Student: The target is a bacterial protein with a bacteriophage T5 Orf172 DNA-binding domain, possibly shown only in part.

Target sequence: MRMRFRTCYLYVLPLAYEDILKLGISHDPLARAQAFSRRYYEFFDLSRSLLVEFDSRREAQARETELHRKLRDWNAVQPITVPGVAEGKTEWYRGAYAALLADISDDAASGYTVHAPALGWW

Starting minibinder, 64 residues: MKELIEKLDKILAAIRNTMRSLVENYPELKDNPYFQGVMDGMYDIAFALIDLIDELDKEEEAAQ

The predicted pose of the binder on its target:
């Protein structure tokens, strides 16, 4: 039986010129990043980006759901070009970075692998 | 096709420079809802423009 690495990442991508961040999960955030052009990244601040590693998608999704609930009061209006508004919640949060950084730092204290900031990881 | 992409890139750079200037010159307005609306609108346009440029780049690459 071959060892299969199934790491799923929770990622945080702040915007460069506005106090808004994007929160999501992906098995391959580098592939997601590579799908974005270099021009796209000039509008994000990767120097404040965050990544948390989980052993499975289920675990990452549970953490993402918990964070969405905690961040409900920071919800921002989605940009027009962002596909889909999911059922009364968004993946964009205004003014939430310090609170989210504190929460993710607790993940590191609990033994999760955390990249804060994740700049060198990209 | 390259000339069109270059012109679109200049517009994108102007958008980015305007956003940077607004943040640098009016930091006290970061919580003002009209200012936030301006920045949100500029991000919408910038991302739409980037998506267009990326699509044009792909079409040019596929034609080679």
């Amino acid at each position: 039986m071959r060892m299969r690495f199934r790491t799923c990442y929770l990622y945080v991508l702040p915007l460069a010129y506005e106090d808004i961040l994007k929160l999501g999960i992906s098995h391959d955030p580098l592939a997601r990043a590579q799908a974005f052009s270099r021009r796209y990244y000039e509008f994000f601040d990767l120097s404040r980006s965050l990544l948390v590693e989980f052993d499975s998608r289920r675990e990452a999704q549970a953490r993402e759901t918990e964070l969405h609930r905690k961040l409900r009061d920071w919800n921002a209006v989605q940009p027009i070009t962002v596909p889909g508004v999911a059922e009364g919640k968004t993946e964009w949060y205004r003014g939430a970075y310090a609170a989210l950084l504190a929460d993710i730092s607790d993940d590191a204290a609990s033994g999760y692998t955390v990249h804060a900031p994740a700049l060198g990881w990209w | 096709m390259k000339e069109l992409i270059e012109k679109l890139d200049k517009i994108l750079a102007a958008i980015r420079n305007t956003m940077r200037s607004l943040v640098e010159n009016y930091p006290e307005l970061k919580d003002n809802p009209y200012f936030q609306g301006v920045m949100d609108g500029m991000y919408d346009i910038a991302f739409a423009l980037i998506d267009l440029i990326d699509e044009l780049d792909k079409e040019e690459e596929a034609a080679q």

Where does the binder sit?

Tutor: Its two helices cover a hydrophobic patch around target Y17 and F43, bordered by charged R38, R39, E42 and R94 and a loop beginning near P79. All structures and binding outcomes here come from prediction, not measurement.

Student: What happens with L12E, D44G and A46G?

Tutor: That variant ranks far worse than the start and cannot be placed reliably. Binder L12 and A46 originally touch target F43, while D44 hydrogen-bonds to the target's I80 backbone. Charge beside a hydrophobic patch and helix-loosening glycines could both hurt.

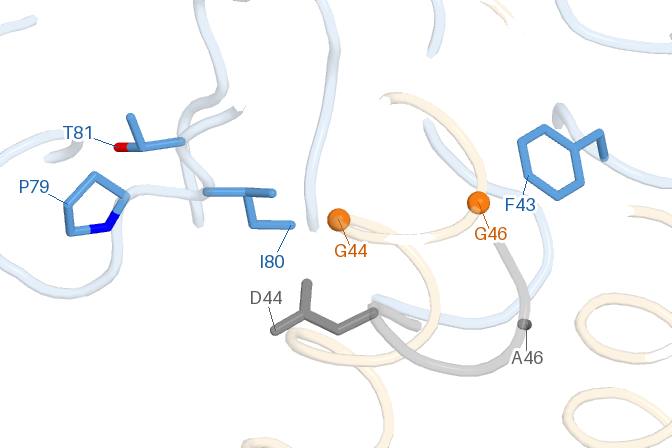
D44G and A46G near target F43 and I80, with old side chains gray, new ones orange and target residues blue. Only one of the repeated predictions is pictured each time, with dashes for its possible hydrogen bonds; the discussion ignores those that don't recur across predictions.

Student: And L12Q, D40E and A48G?

Tutor: The predicted effect is strongly negative, with an uncertain pose. Binder position 12 again turns polar, and lengthening D40 may disturb its salt bridge with target R94. A48 only grazes the target.

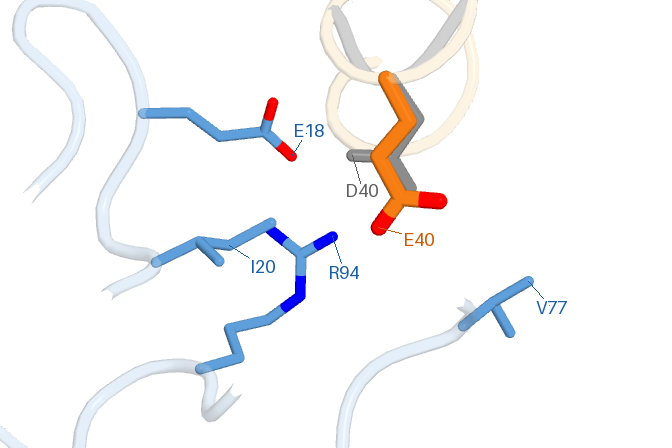
D40E, overlaid on the starting pose, near target E18 and R94.

Student: Y43A with D51P?

Tutor: It ranks far worse, without a dependable pose. Binder Y43 nestles among target L15, Y17, E18 and F43 and hydrogen-bonds to the target backbone. Alanine cannot do that, and proline may also distort the second helix.

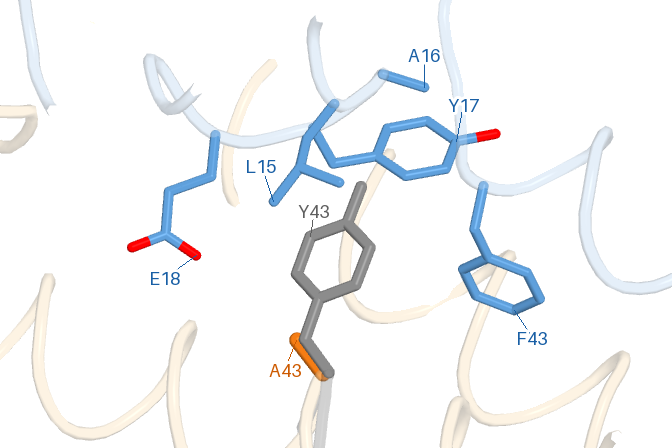
Y43A, overlaid on the starting pose, near target Y17 and F43.

Student: R16F and R20V?

Tutor: This pair is predicted to bind far worse, and its placement is unclear. Both binder arginines lie against target Y17, and R16 pairs with target E42, a salt bridge phenylalanine cannot form.

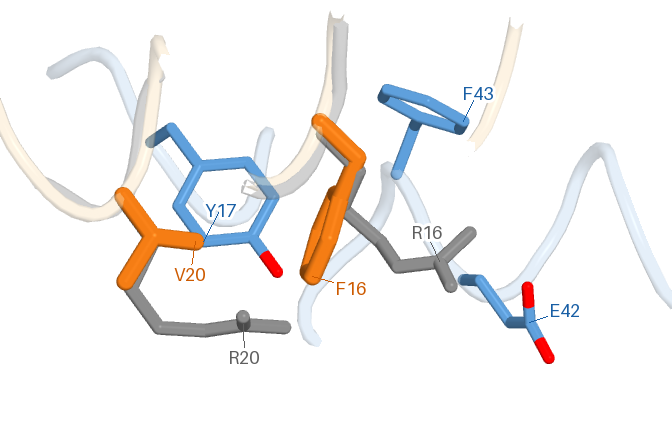
R16F and R20V, overlaid on the starting pose, near target Y17 and E42.

Student: What about D44R, I50R and D54N?

Tutor: Again far worse in rank, with no trustworthy arrangement. Binder I50 touches target R39, and D54 forms a salt bridge with it. Adding positive charge there while removing negative charge probably causes repulsion.

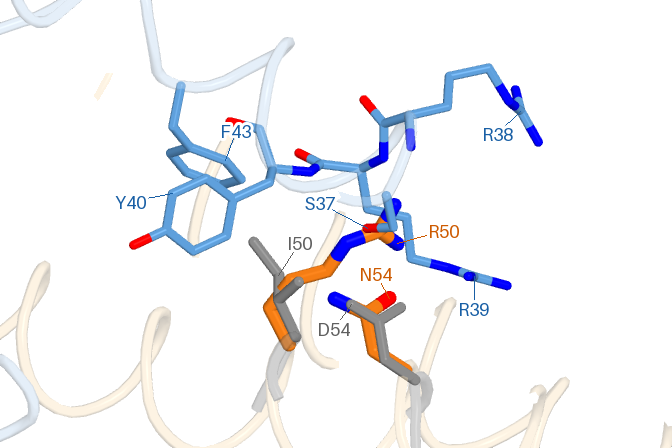
I50R and D54N, overlaid on the starting pose, near target R39.

Student: D44E, A46L and D57Q?

Tutor: The predicted effect is strongly negative, leaving the pose unresolved. Binder D57 gives up the charge that pairs with target R39, and the larger replacements may crowd target I80 and F43.

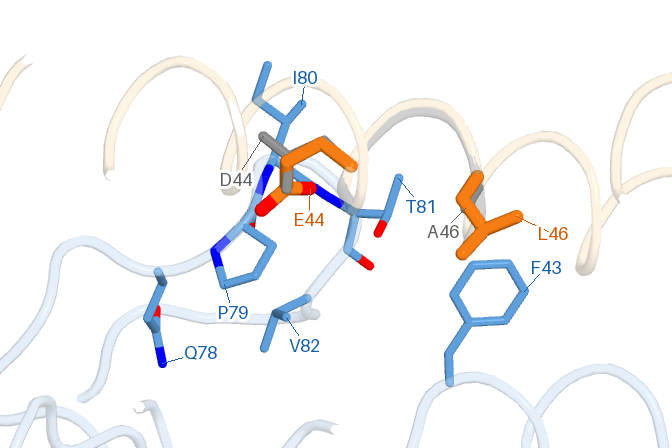
D44E and A46L, overlaid on the starting pose, near target F43 and I80.

Student: M39K and I53D?

Tutor: They rank worse. Binder M39 rests against target Y17 and E18; lysine instead bonds to Y17's backbone and pairs with E18. Binder position 53 trades contact with target R39 for a salt bridge to R38. But binder D54 and D57 lose their bridges to R39, which may outweigh the gains.

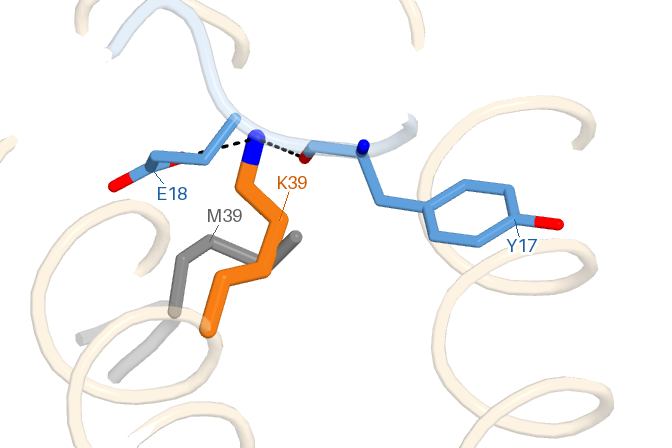
M39K beside target Y17 and E18.

Student: M39H, D51W and D54G?

Tutor: This variant is predicted to bind far worse, with no clear pose. Glycine cannot keep binder D54's bonds to target S37 and R39. Histidine may fit target Y17 poorly, and tryptophan adds bulk where binder D51 hardly reaches the target.

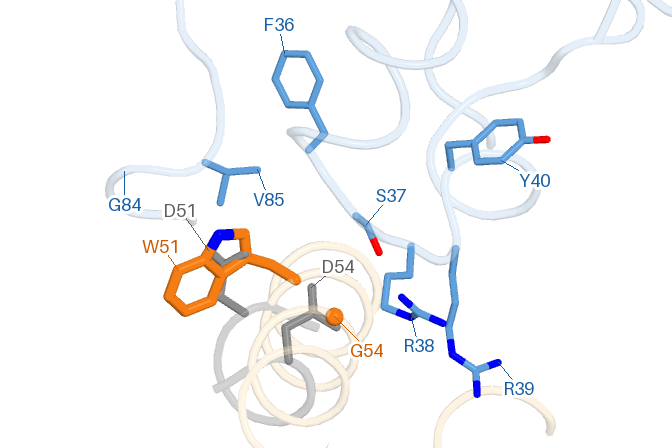
D51W and D54G near target S37, R39 and Y40.

Student: D44S and A48S?

Tutor: The variant ranks better and becomes the current lead. Binder position 44 gives up its contacts with target P79 and I80, and position 48 its faint touch on T81. Both serines merely brush target P83, which binder F47 now contacts. Small, neutral residues may let this loop settle against the helix.

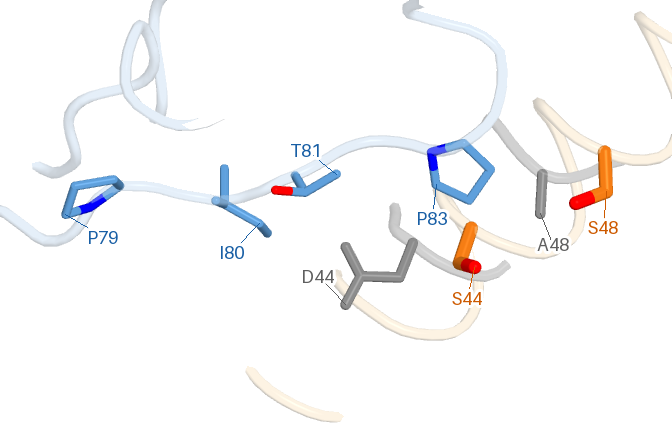
D44S and A48S beside target I80, T81 and P83.

Student: R20F, F47T and D57E on that lead?

Tutor: They rank far worse, and the pose becomes unreliable. Binder F47 sits among target Y40, F43, F44 and P83, a space threonine probably underfills. Binder R20's contact with target Y17 and D57's bridge to R39 may suffer too.

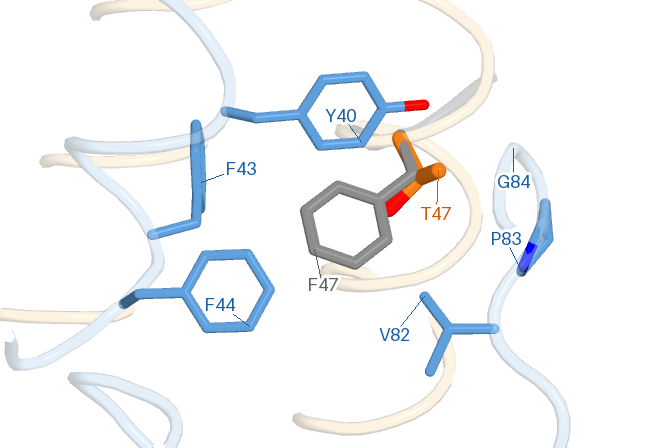
F47T, overlaid on the lead's pose, near target Y40, F43 and F44.

Student: A13D, I50A and D51Q?

Tutor: This variant is predicted to bind far better, so it becomes the current lead. Binder position 13, previously without steady contact, pairs with target R39 despite nearby E42. Alanine at 50 touches target S37 instead of R39, Y40 and F43. Binder Q51 hydrogen-bonds to target A35's backbone, replacing a bond to Y40.

Binder F47 leaves target Y40 and P83 and gains L15 and F36, while binder S44 bonds to target T81's backbone. The interface seems to reseat, though no change can take sole credit.

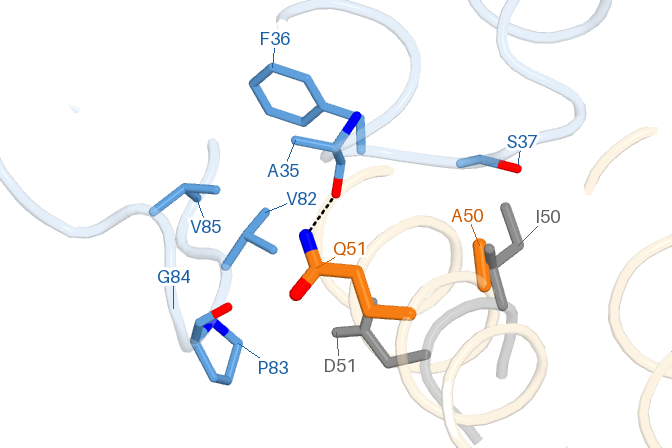
I50A and D51Q beside target A35, F36 and S37.

Student: F47L, A50V and D54E?

Tutor: The predicted effect is strongly negative, with placement in doubt. Leucine may underfill the hydrophobic pocket around binder F47, valine may crowd target S37, and glutamate could disturb binder D54's salt bridge, now with target R38.

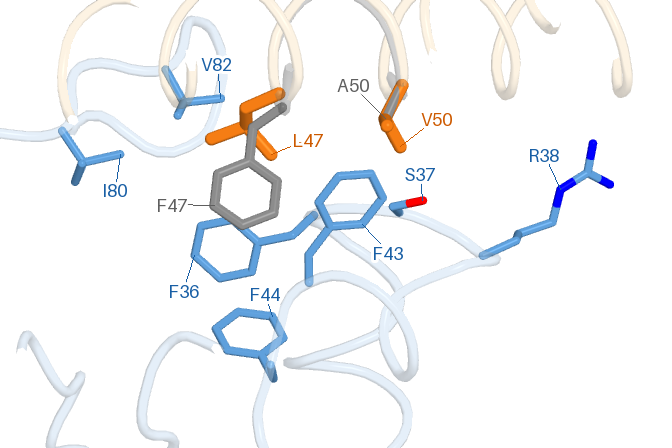
F47L and A50V, overlaid on the lead's pose, near target F36, S37 and F43.

Student: Q51L and D54E?

Tutor: That ranks worse. Leucine touches target P83 but loses the hydrogen bond to A35. Glutamate still bonds to target R38's backbone, yet the salt bridge disappears, suggesting that reach matters as well as charge.

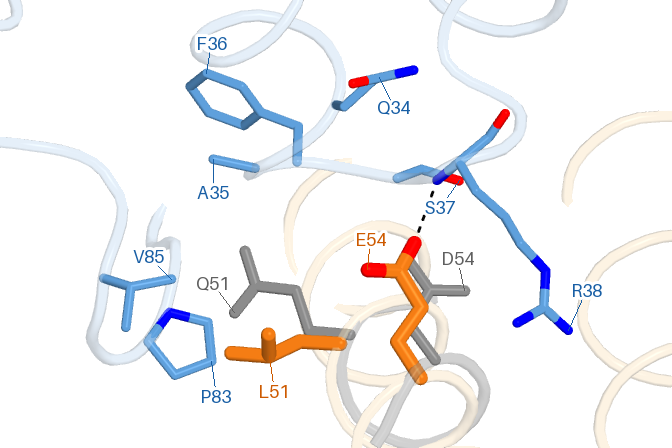
Q51L and D54E near target A35, R38 and P83.

Student: R16H and S44N?

Tutor: The pair is predicted to bind worse. Histidine keeps contact with target Y17, E42 and F43, but exchanges the E42 salt bridge for a backbone hydrogen bond. Asparagine loses serine's bond to target T81 and leans on I80, which binder Y43 no longer touches. Either change could be responsible.

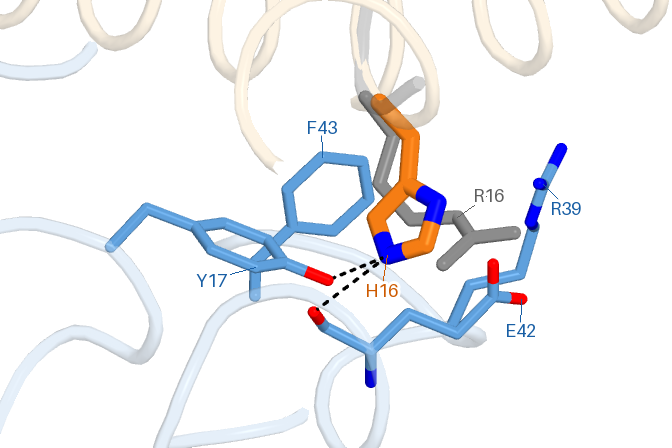
R16H near target Y17, E42 and F43.

Student: D13A and A50T?

Tutor: They rank far worse. Restoring alanine at binder position 13 removes its salt bridge with target R39. Threonine still touches target S37, but binder D57 loses its close packing with target R38, perhaps because the added bulk shifts the helix.

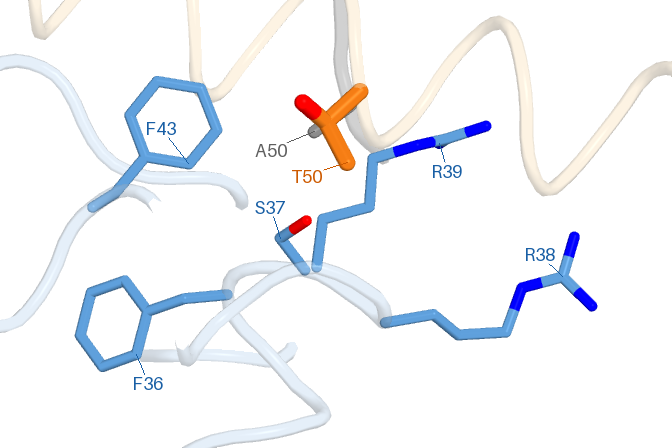
A50T near target S37 and R38.

Student: D13S and Q51H?

Tutor: The predicted effect is negative. Serine offers target R39 a hydrogen bond in place of the salt bridge, and histidine trades the bond to target A35 for contact with P83. Binder R16 also loses its bridge to target E42, so the cost may be spread out.

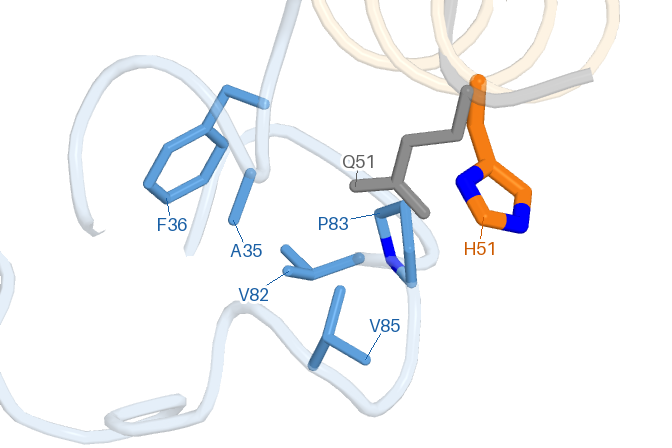
Q51H near target A35 and P83.

Student: F47M and S48R?

Tutor: This variant ranks far worse. Methionine keeps target F36, F43 and I80 but loses L15, F44 and V82. Arginine, replacing a barely engaged serine, hydrogen-bonds to target T81, while binder D13 loses its bridge to target R39. A less filled pocket plausibly contributes.

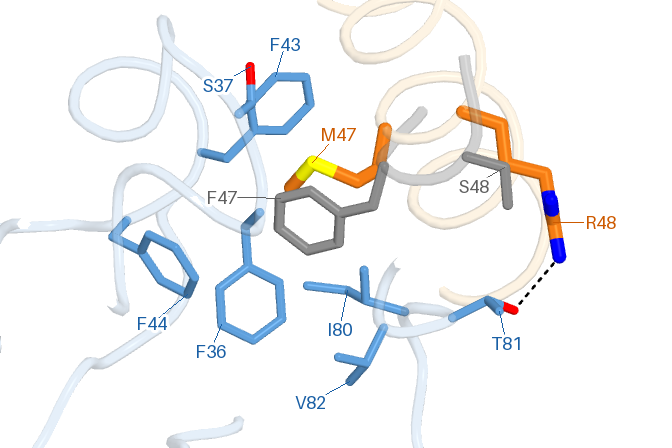
F47M and S48R near target F36, F43 and T81.

Student: Which design comes out best overall?

Tutor: The one carrying A13D, D44S, A48S, I50A and D51Q. It ranks far better than the start, with a confidently modelled interface.

Final sequence: MKELIEKLDKILDAIRNTMRSLVENYPELKDNPYFQGVMDGMYSIAFSLAQLIDELDKEEEAAQ

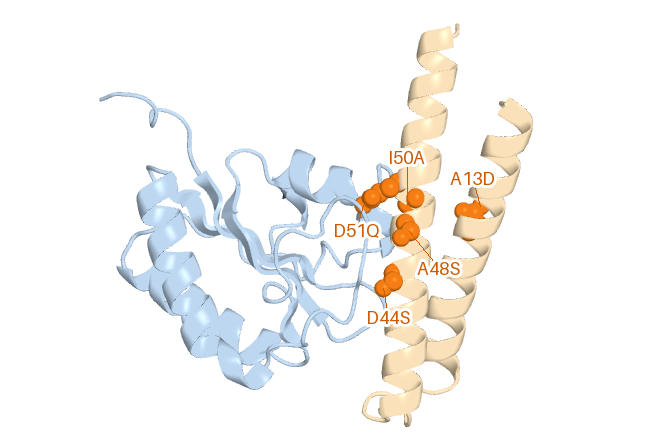
The final complex, with the target pale blue, the binder pale orange and changed side chains as orange spheres.

Student: What does this target want from a binder?

Tutor: The predictions favor an aromatic center: binder Y43 against target Y17 and F43, bonding to nearby backbone, and binder F47 filling the pocket around target F36 and F44. Hydrophobic binder L12, M19 and M39 flank it.

Around that center, they favor complementary charges: binder D9 and D13 for target R39, binder D54 and D57 for target R38, binder R16 for target E42, and binder D40 for target R94. They also favor small residues at binder 44, 48 and 50, with S44 and Q51 bonding to the target backbone.

They disfavor shrinking the aromatics, making binder 12 polar, enlarging A50, lengthening D54, and putting glycine or proline in the second helix. Every variant combines changes, so these preferences remain inferences.